# Reading a nanobody interface, one mutant at a time

The target is a DUF1508 domain-containing protein, with this sequence: MAGRFEILRDNNDGYKFRLTAADGTVVAESPTFKHLEGVVAGINAVRENAATGLIVDRSATARKAA

The starting binder is a 123-residue nanobody (VHH): QVQLQESGGGLVQAGGSLRLSCTTSGLTSRIILLSWFRQAPGEEREFVGAILTSSGDTDYADSVKGRFTISRDNAKNTFYLQMNSLKTEDTAVYYCAASVDDWSGGNRIPTYWGQGTQVTVSS

In silico complex, binder last:
Amino acid sequence: MAGRFEILRDNNDGYKFRLTAADGTVVAESPTFKHLEGVVAGINAVRENAATGLIVDRSATARKAA
Amino acid sequence: QVQLQESGGGLVQAGGSLRLSCTTSGLTSRIILLSWFRQAPGEEREFVGAILTSSGDTDYADSVKGRFTISRDNAKNTFYLQMNSLKTEDTAVYYCAASVDDWSGGNRIPTYWGQGTQVTVSS
Repeated sequence: MAGRFEILRDNNDGYKFRLTAADGTVVAESPTFKHLEGVVAGINAVRENAATGLIVDRSATARKAA
Repeated sequence: QVQLQESGGGLVQAGGSLRLSCTTSGLTSRIILLSWFRQAPGEEREFVGAILTSSGDTDYADSVKGRFTISRDNAKNTFYLQMNSLKTEDTAVYYCAASVDDWSGGNRIPTYWGQGTQVTVSS
């Protein structure tokens, strides 16, 4: 069983997608797009960046210094 | 690989109706989204509407909502744009497009485009 991108209608009159692993675990969720073309572009952005995206550690900057 | 061909464009008076057709061929069972776009001279290409092939759910740009309707005939590998209450600002070249979940195209969902059909709305 392969993982999948699931397209969902958002209650706020738009569309989003989820990325599920083969076991059904939701591993990522998109923002809401107004139109379906945005969903397809978003899936492509995930596909393009997943294999080559650098791992950047922002955990130290999450410290609340303000 | 999917090929698309638009037809049905032409000259129509404002307030009139026109039906565009888009015939698809090739790996049509792998199509996930069928879309219509339009482009007027000097402008960027504009989304018009789309239909999800799995559910038949339709999505329209605000500028055409209530006037344009997308439908499909799976037996003919054809989908349609019914354009009613046409306005002069609807004048454009209309393109159909198919987004195909084709694993042989690498990690991207390729989109295949027709060559376009001219719609001219006169006042």

All structures and outcomes here are computed predictions, not experimental measurements. Numbering runs sequentially along each chain, without an antibody numbering scheme.

The target site combines helical residues (Leu36, Glu37, Val40, Ile43, Asn44, Arg47, Glu48), strand residues (Ile7, Arg9, Tyr15) and loop residues (Asp13, Lys34, His35). Of the binder's three variable loops, CDR1 meets target Leu36, CDR2 reaches the strands, His35 and Leu36, and CDR3 follows the helix from Val40 to Glu48. The framework contacts target Lys34, His35 and Glu37. Each mutant is made from and compared with the parent sequence, meaning the best design so far.

## 1. W103R

Binder Trp103, in CDR3, has no lasting contact with the target. Engineered into the parent sequence, W103R tightens predicted binding. Arg103 finds no steady partner either, although binder Leu33 now reaches target Val40, so any benefit seems indirect. The mutation is carried forward.

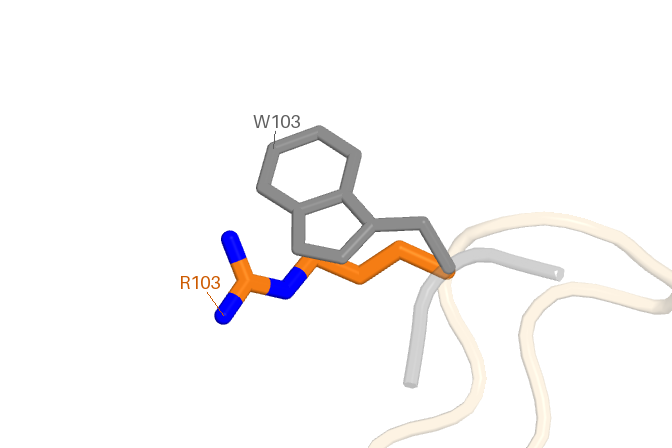
W103R is shown with the old side chain gray and the new one orange; target residues, blue in close-ups, are too distant to appear here. These views use one predicted model apiece and draw its polar contacts as dashes; the text goes by what most predictions agree on, which may be fewer bonds.

## 2. I32M+L52G+R108K

Binder Ile32 (CDR1) touches target Val40, Leu52 (CDR2) rests on target Ile7 and Leu36, and Arg108 (CDR3) forms a salt bridge with target Glu48. For this mutant, predicted binding deteriorates sharply. No reliable binding arrangement emerges. Glycine removes a hydrophobic side chain, a plausible cost, but the three effects cannot be separated.

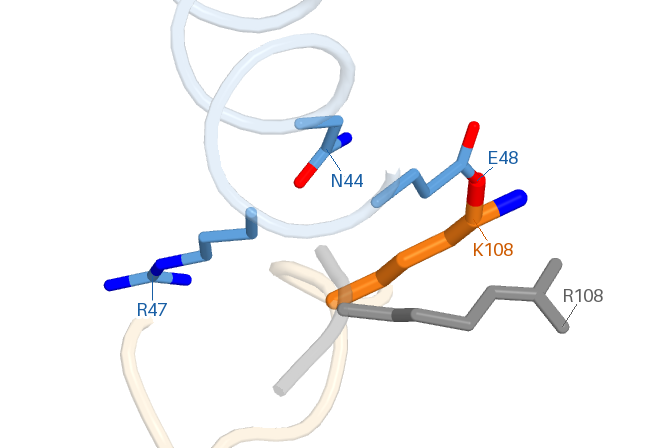
R108K is shown with target Asn44, Arg47 and Glu48.

## 3. L52F

Binder Leu52, lying against target Ile7 and Leu36, now changes alone. L52F leaves the nanobody a weaker predicted binder. Phe52 keeps both partners, but binder Asp57 loses its salt bridge to target Arg9. The flat, larger ring may fit this aliphatic patch less well than branched leucine.

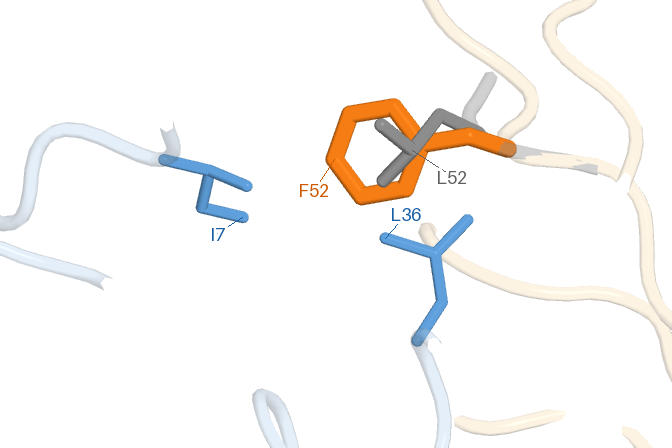
L52F is shown with target Ile7 and Leu36.

## 4. R30L+G105R

Neither binder Arg30 (CDR1) nor Gly105 (CDR3) consistently touches the target. Set against the parent sequence, the mutant is predicted to bind tighter. The new residues also lack steady contacts, but the backbone of binder Thr58 gains a hydrogen bond to target Arg9, and binder Arg103 settles against target Arg47. The loops may be repositioned, through either mutation or both. Both are kept.

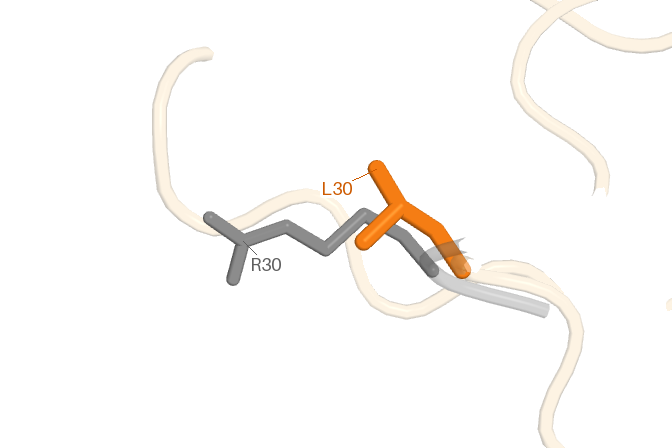
R30L is shown, with no target residue near enough to draw.

## 5. D57W+T58Y+D101E

In CDR2, binder Asp57 pairs with target Arg9, and the Thr58 backbone hydrogen-bonds to target Arg9 and Tyr15. In CDR3, Asp101 pairs with target Arg47. Introduced into the parent sequence, these mutations loosen predicted binding.

Trp57 spreads over target Ile7, Leu8, Arg9 and Tyr15, Tyr58 only grazes Tyr15, and Glu101 keeps its salt bridge. Binder Ile32 gains target Val40, while Arg103 leaves target Arg47. The added aromatic bulk may displace CDR2, though no mutation is tested alone.

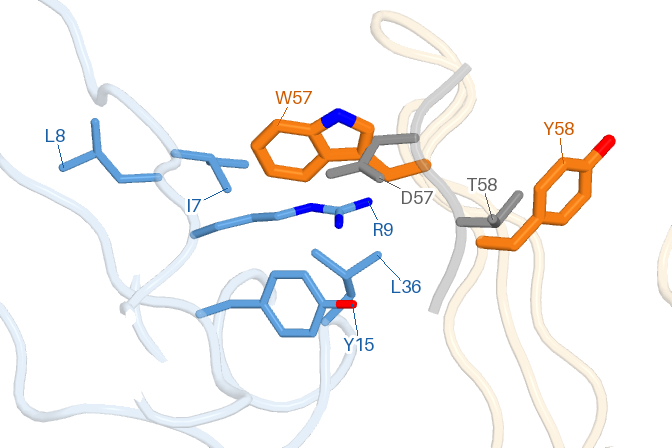
D57W+T58Y is shown with target Ile7, Leu8, Arg9, Tyr15 and Leu36.

## 6. T58W+R103W+I109F

Binder Thr58 bonds through its backbone to target Arg9 and Tyr15, and Arg103 lies against target Arg47. Ile109, in CDR3, nestles among target Val40, Ile43, Asn44 and Arg47, with a backbone hydrogen bond to Asn44. For this mutant, computed binding deteriorates greatly. The complex is too uncertain to assign contacts. A ring at 109 may crowd the helix, but the other mutations could contribute.

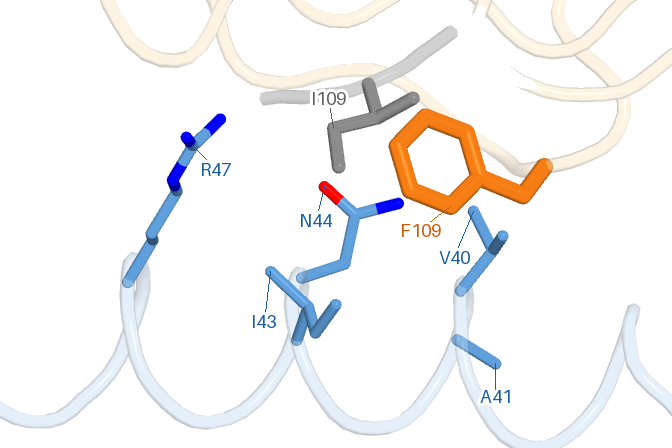
I109F is shown with target Val40, Ala41, Ile43, Asn44 and Arg47, with the mutant laid onto the earlier design's pose.

## 7. L33F+D59S+N107D

Binder Leu33 (CDR1) touches target Leu36 and Val40. Asp59 (CDR2) contacts target Tyr15 and hydrogen-bonds to target His35 and the Leu36 backbone, while Asn107 (CDR3) holds target Arg47. The mutations leave a weaker predicted binder.

Phe33 adds target Glu37 and Asp107 keeps Arg47, but Ser59 reaches only Tyr15. Binder Ser35 and Asp57 gain hydrogen bonds, while losses include the salt bridge from binder Asp62 to target Lys34. Serine, shorter and uncharged, probably cannot replace the carboxylate, although its share of the loss is unknown.

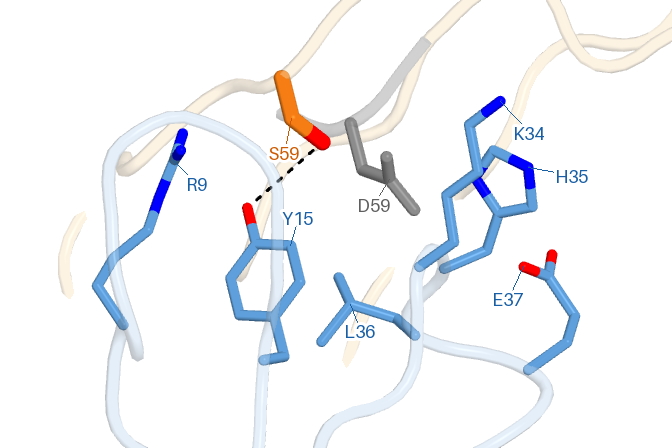
D59S is shown with nearby target residues, including Tyr15, Lys34, His35 and Leu36.

## 8. R103K

Binder Arg103 leans on target Arg47 despite their shared positive charge. Compared side by side, mutant and parent sequence are predicted to bind about the same. Lys103 stays near Arg47 without pressing against it, suggesting that this packing contributes little. Arg103 stays.

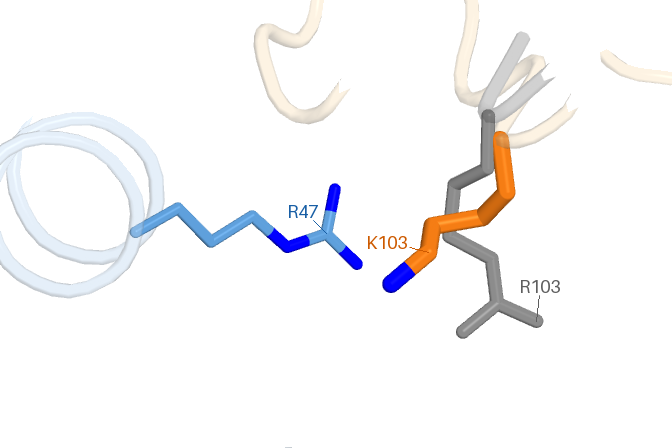
R103K is shown with target Arg47.

## 9. L30S

Binder Leu30 has no regular target partner. Engineered into the parent sequence, L30S roughly preserves predicted binding. Ser30 likewise has none, and binder Leu52 loses contact with target Ile7 at no evident cost. Position 30 apparently does not need a hydrophobic side chain, but Leu30 is retained.

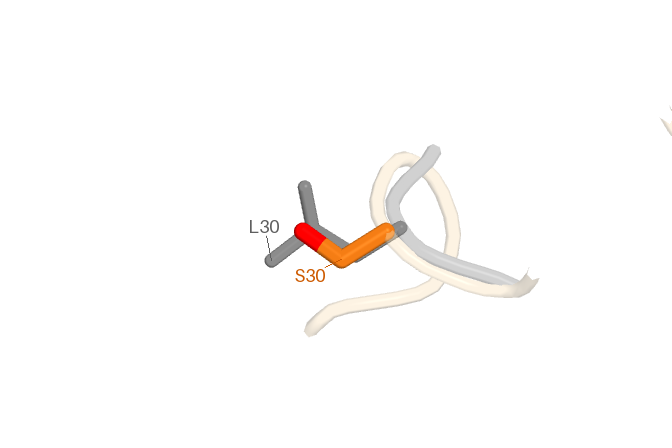
L30S is shown, with no target residue within drawing distance.

## 10. L33W+L52M+D57L

Binder Leu33 and Leu52 together cover target Ile7, Leu36 and Val40, while binder Asp57 pairs with target Arg9. For this mutant, predicted binding falls steeply. The nanobody cannot be placed with confidence, so contacts offer no explanation. Reshaping both leucines at once may spoil the fit around target Leu36.

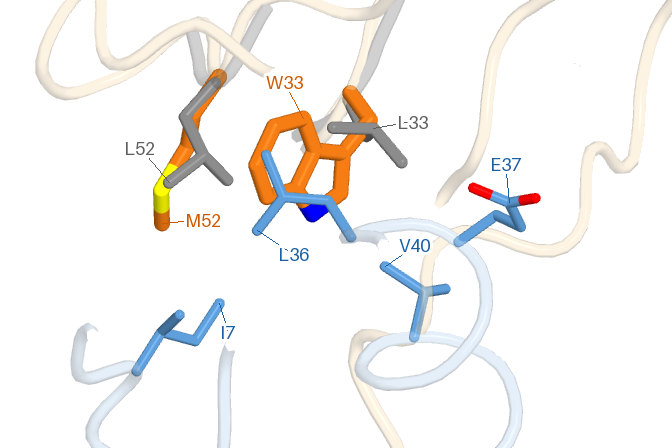
L33W+L52M is shown with target Ile7, Leu36, Glu37 and Val40, with the mutant laid onto the earlier design's pose.

## 11. I32M+L33K

Binder Ile32 just brushes target Val40, and Leu33 sits against target Leu36 and Val40. I32M+L33K leaves the nanobody about as good a binder in the prediction. Met32 meets Val40 more fully, while Lys33 keeps both contacts and adds a salt bridge to target Glu37. Lysine's hydrocarbon stem may stand in for leucine, with the cost of desolvating its charge offsetting the new pairing. Neither mutation is kept.

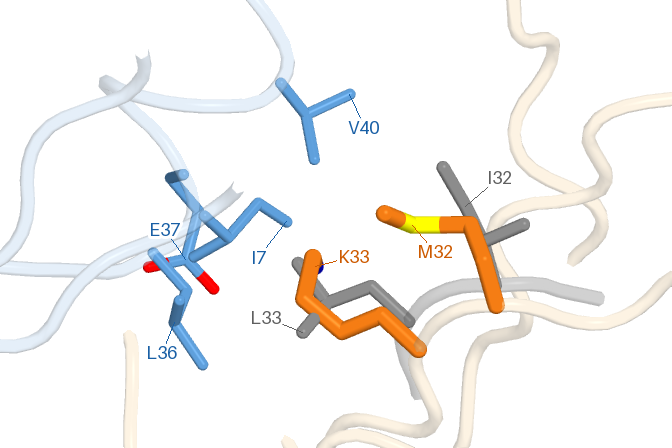
I32M+L33K is shown with target Ile7, Leu36, Glu37 and Val40.

## 12. T58L

Binder Thr58 uses its backbone to hydrogen-bond to target Arg9 and Tyr15. Against the parent sequence, T58L is expected to bind about equally well. Leu58 keeps both bonds, which plausibly explains the tolerance, since neither uses the side chain. Binder Arg108 loses its packing against target Glu48. Thr58 remains.

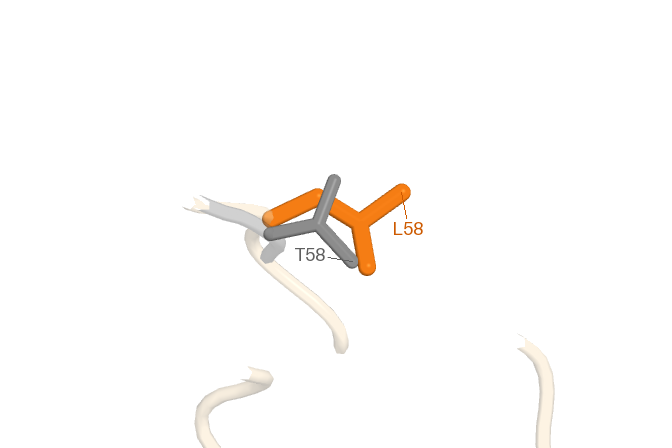
T58L is shown, with no target residue close enough to include.

## 13. D57T+S104A+P110L

Binder Asp57 forms a salt bridge with target Arg9, whereas CDR3 residues Ser104 and Pro110 have no stable target contacts. Built into the parent sequence, the three mutations tighten predicted binding.

Thr57 only skims target Arg9, Tyr15 and Leu36, and Ala104 and Leu110 find no steady partners. Binder Thr58 loses its bond to Arg9, and Arg108 its packing against target Glu48. The contacts do not explain the gain, though the Arg9 salt bridge is evidently dispensable here. All three are carried forward.

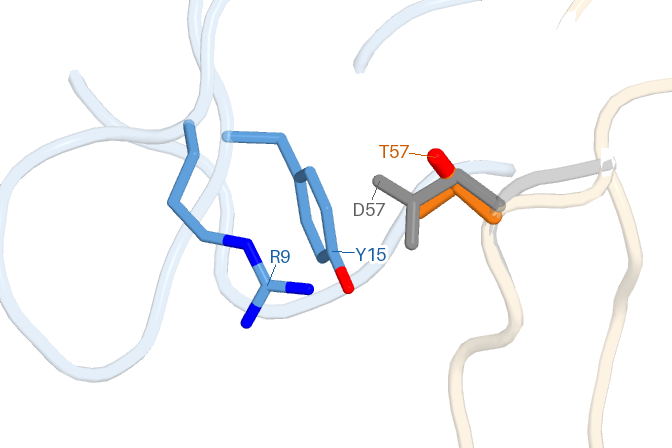
D57T is shown with target Arg9 and Tyr15.

## 14. R103A+L110Y

Binder Arg103 rests against target Arg47, and Leu110 makes no persistent contact. For this mutant, modelled binding deteriorates severely.

Ala103 scarcely reaches Arg47, while Tyr110 contacts and hydrogen-bonds to target Glu37. Binder Ile109 gains target Glu37 and Ala41, but framework Phe37 and Phe47 lose Glu37, and binder Asn107 loses its backbone bond to Arg47. Tyrosine may displace the framework from the helix, although R103A could share responsibility.

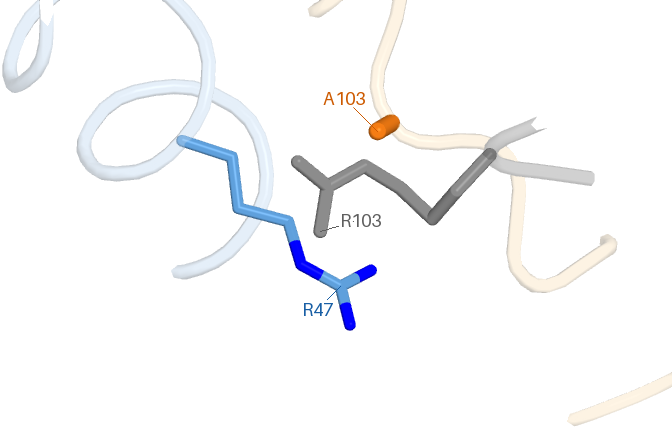
R103A is shown with target Arg47, with the old binder laid onto the new pose.

## 15. I32L+L33Q

Binder Ile32 lightly touches target Val40, and Leu33 covers target Leu36 and Val40. I32L+L33Q leaves a weaker predicted binder. Leu32 remains marginal, and Gln33 keeps only Leu36. Binder Ala50 gains target Leu36, while Asn107 loses its backbone bond to target Arg47. Glutamine's polar amide may cover Val40 less well than leucine or lysine's longer stem, though I32L could also matter.

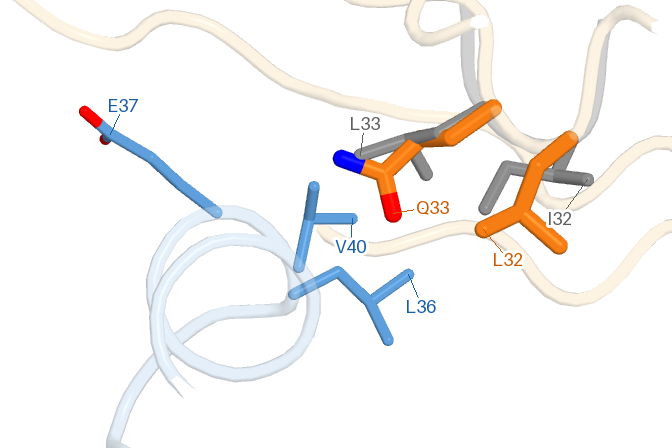
I32L+L33Q is shown with target Leu36, Glu37 and Val40.

## 16. S99F+I109Y

In CDR3, binder Ser99 grazes target Val40, while Ile109 fits against target Val40, Ile43 and Asn44. Relative to the parent sequence, the mutant is predicted to bind far more weakly. Phe99 takes up Val40, and Tyr109 shifts to target Phe5, Ile43 and Arg47, losing the backbone bond to Asn44. Binder Asp101 also loses its salt bridge to Arg47. Two new rings probably exceed the room along the helix.

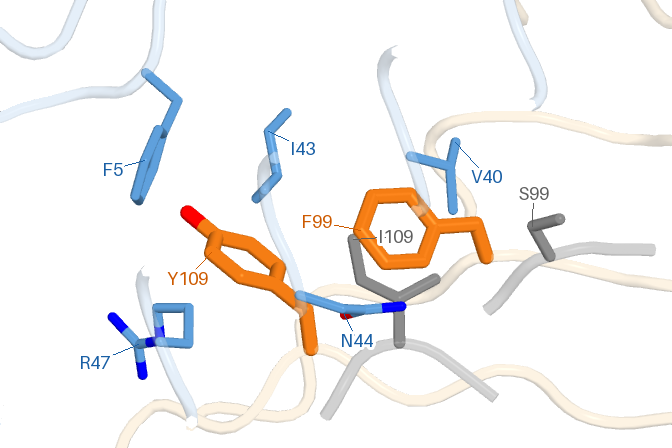
S99F+I109Y is shown with target Phe5, Val40, Ile43, Asn44 and Arg47.

## 17. I109K

Binder Ile109, seated on target Val40, Ile43 and Asn44, now changes alone. Engineered into the parent sequence, I109K greatly loosens predicted binding. Lys109 holds no steady contact, and binder Asn107 loses its backbone bond to target Arg47. Binder Ile32 and Leu110 pick up target Val40 and Asn44, respectively, without compensating. This largely nonpolar patch appears to need a compact hydrophobic partner.

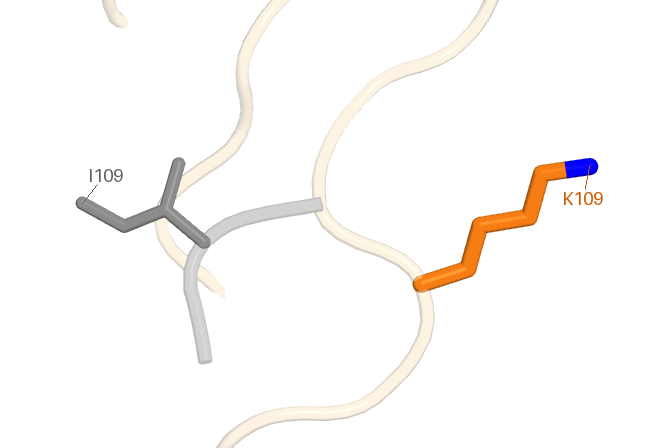
I109K is shown with the old binder laid onto the new pose and no target residue near enough to draw.

## 18. T57A+N107G+I109D

Binder Thr57 skims target Arg9, Tyr15 and Leu36, Asn107 hydrogen-bonds to target Arg47, and Ile109 covers target Val40, Ile43 and Asn44. For this mutant, predicted binding worsens drastically. Ala57 and Gly107 make only glancing contacts, and Asp109 has no lasting one. As with lysine, a charge at 109 probably suits the patch poorly, and losing the Asn107 bonds may add to the cost.

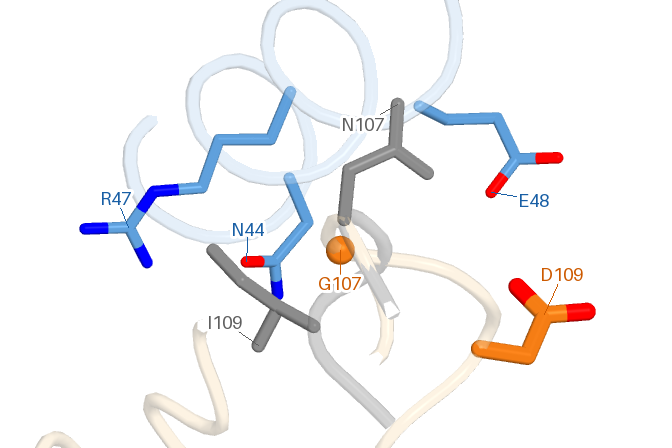
N107G+I109D is shown with target Asn44, Arg47 and Glu48, with the old binder laid onto the new pose.

## 19. L52Y

Binder Leu52 spans target Ile7 and Leu36. L52Y leaves the nanobody a much weaker predicted binder. Tyr52 retains only Ile7. Like phenylalanine, it probably has an unsuitable shape, and its hydroxyl adds length and polarity at a nonpolar surface.

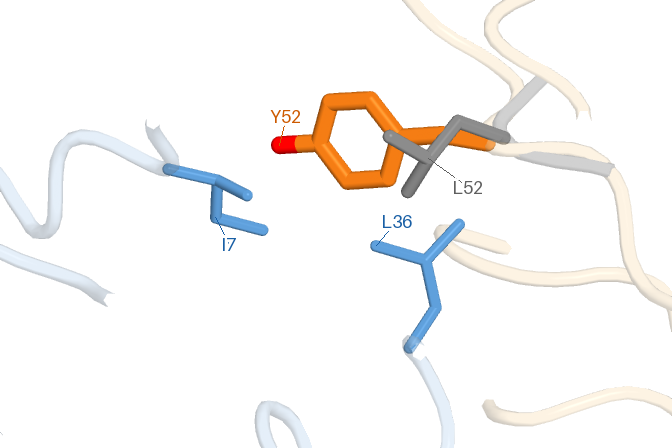
L52Y is shown with target Ile7 and Leu36.

## What the target wants

The best design is mutant 13, which carries R30L+D57T+W103R+S104A+G105R+P110L relative to the start. It is predicted to bind far better than the starting nanobody, with moderate confidence in the modelled interface.

Its sequence is: QVQLQESGGGLVQAGGSLRLSCTTSGLTSLIILLSWFRQAPGEEREFVGAILTSSGTTDYADSVKGRFTISRDNAKNTFYLQMNSLKTEDTAVYYCAASVDDRARGNRILTYWGQGTQVTVSS

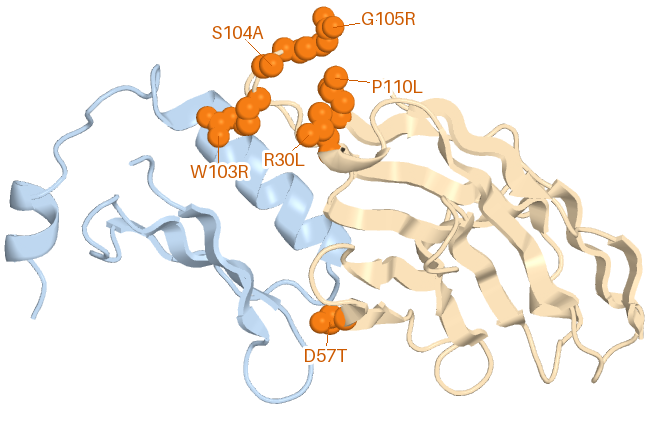
The whole final complex is shown with the target pale blue, the binder pale orange and side chains that differ from the start as orange spheres.

The predictions favor medium-sized aliphatic side chains on the target's hydrophobic patches. Single mutations support binder Ile109 against target Val40 and Ile43, and binder Leu52 against target Ile7 and Leu36. Binder position 33 appears more tolerant, accepting leucine or, alongside Met32, lysine to cover target Leu36 and Val40.

Around this core, the favored design keeps binder Asp59 bonded to target His35 and Leu36, and binder Asn107 to target Arg47. Binder Asp62, Asp101 and Arg108 pair with target Lys34, Arg47 and Glu48, respectively, while framework Phe37 and Phe47 meet target Glu37. None of these binder residues is tested alone.

The predictions argue against aromatic rings at binder position 52 and charge at 109. Combined mutants also caution against rings at 109 or 110 and shorter side chains at 59 or 107. The gains come from mutants that mostly alter loop positions without steady target contacts, so the predictions favor preserving the core and varying its margins.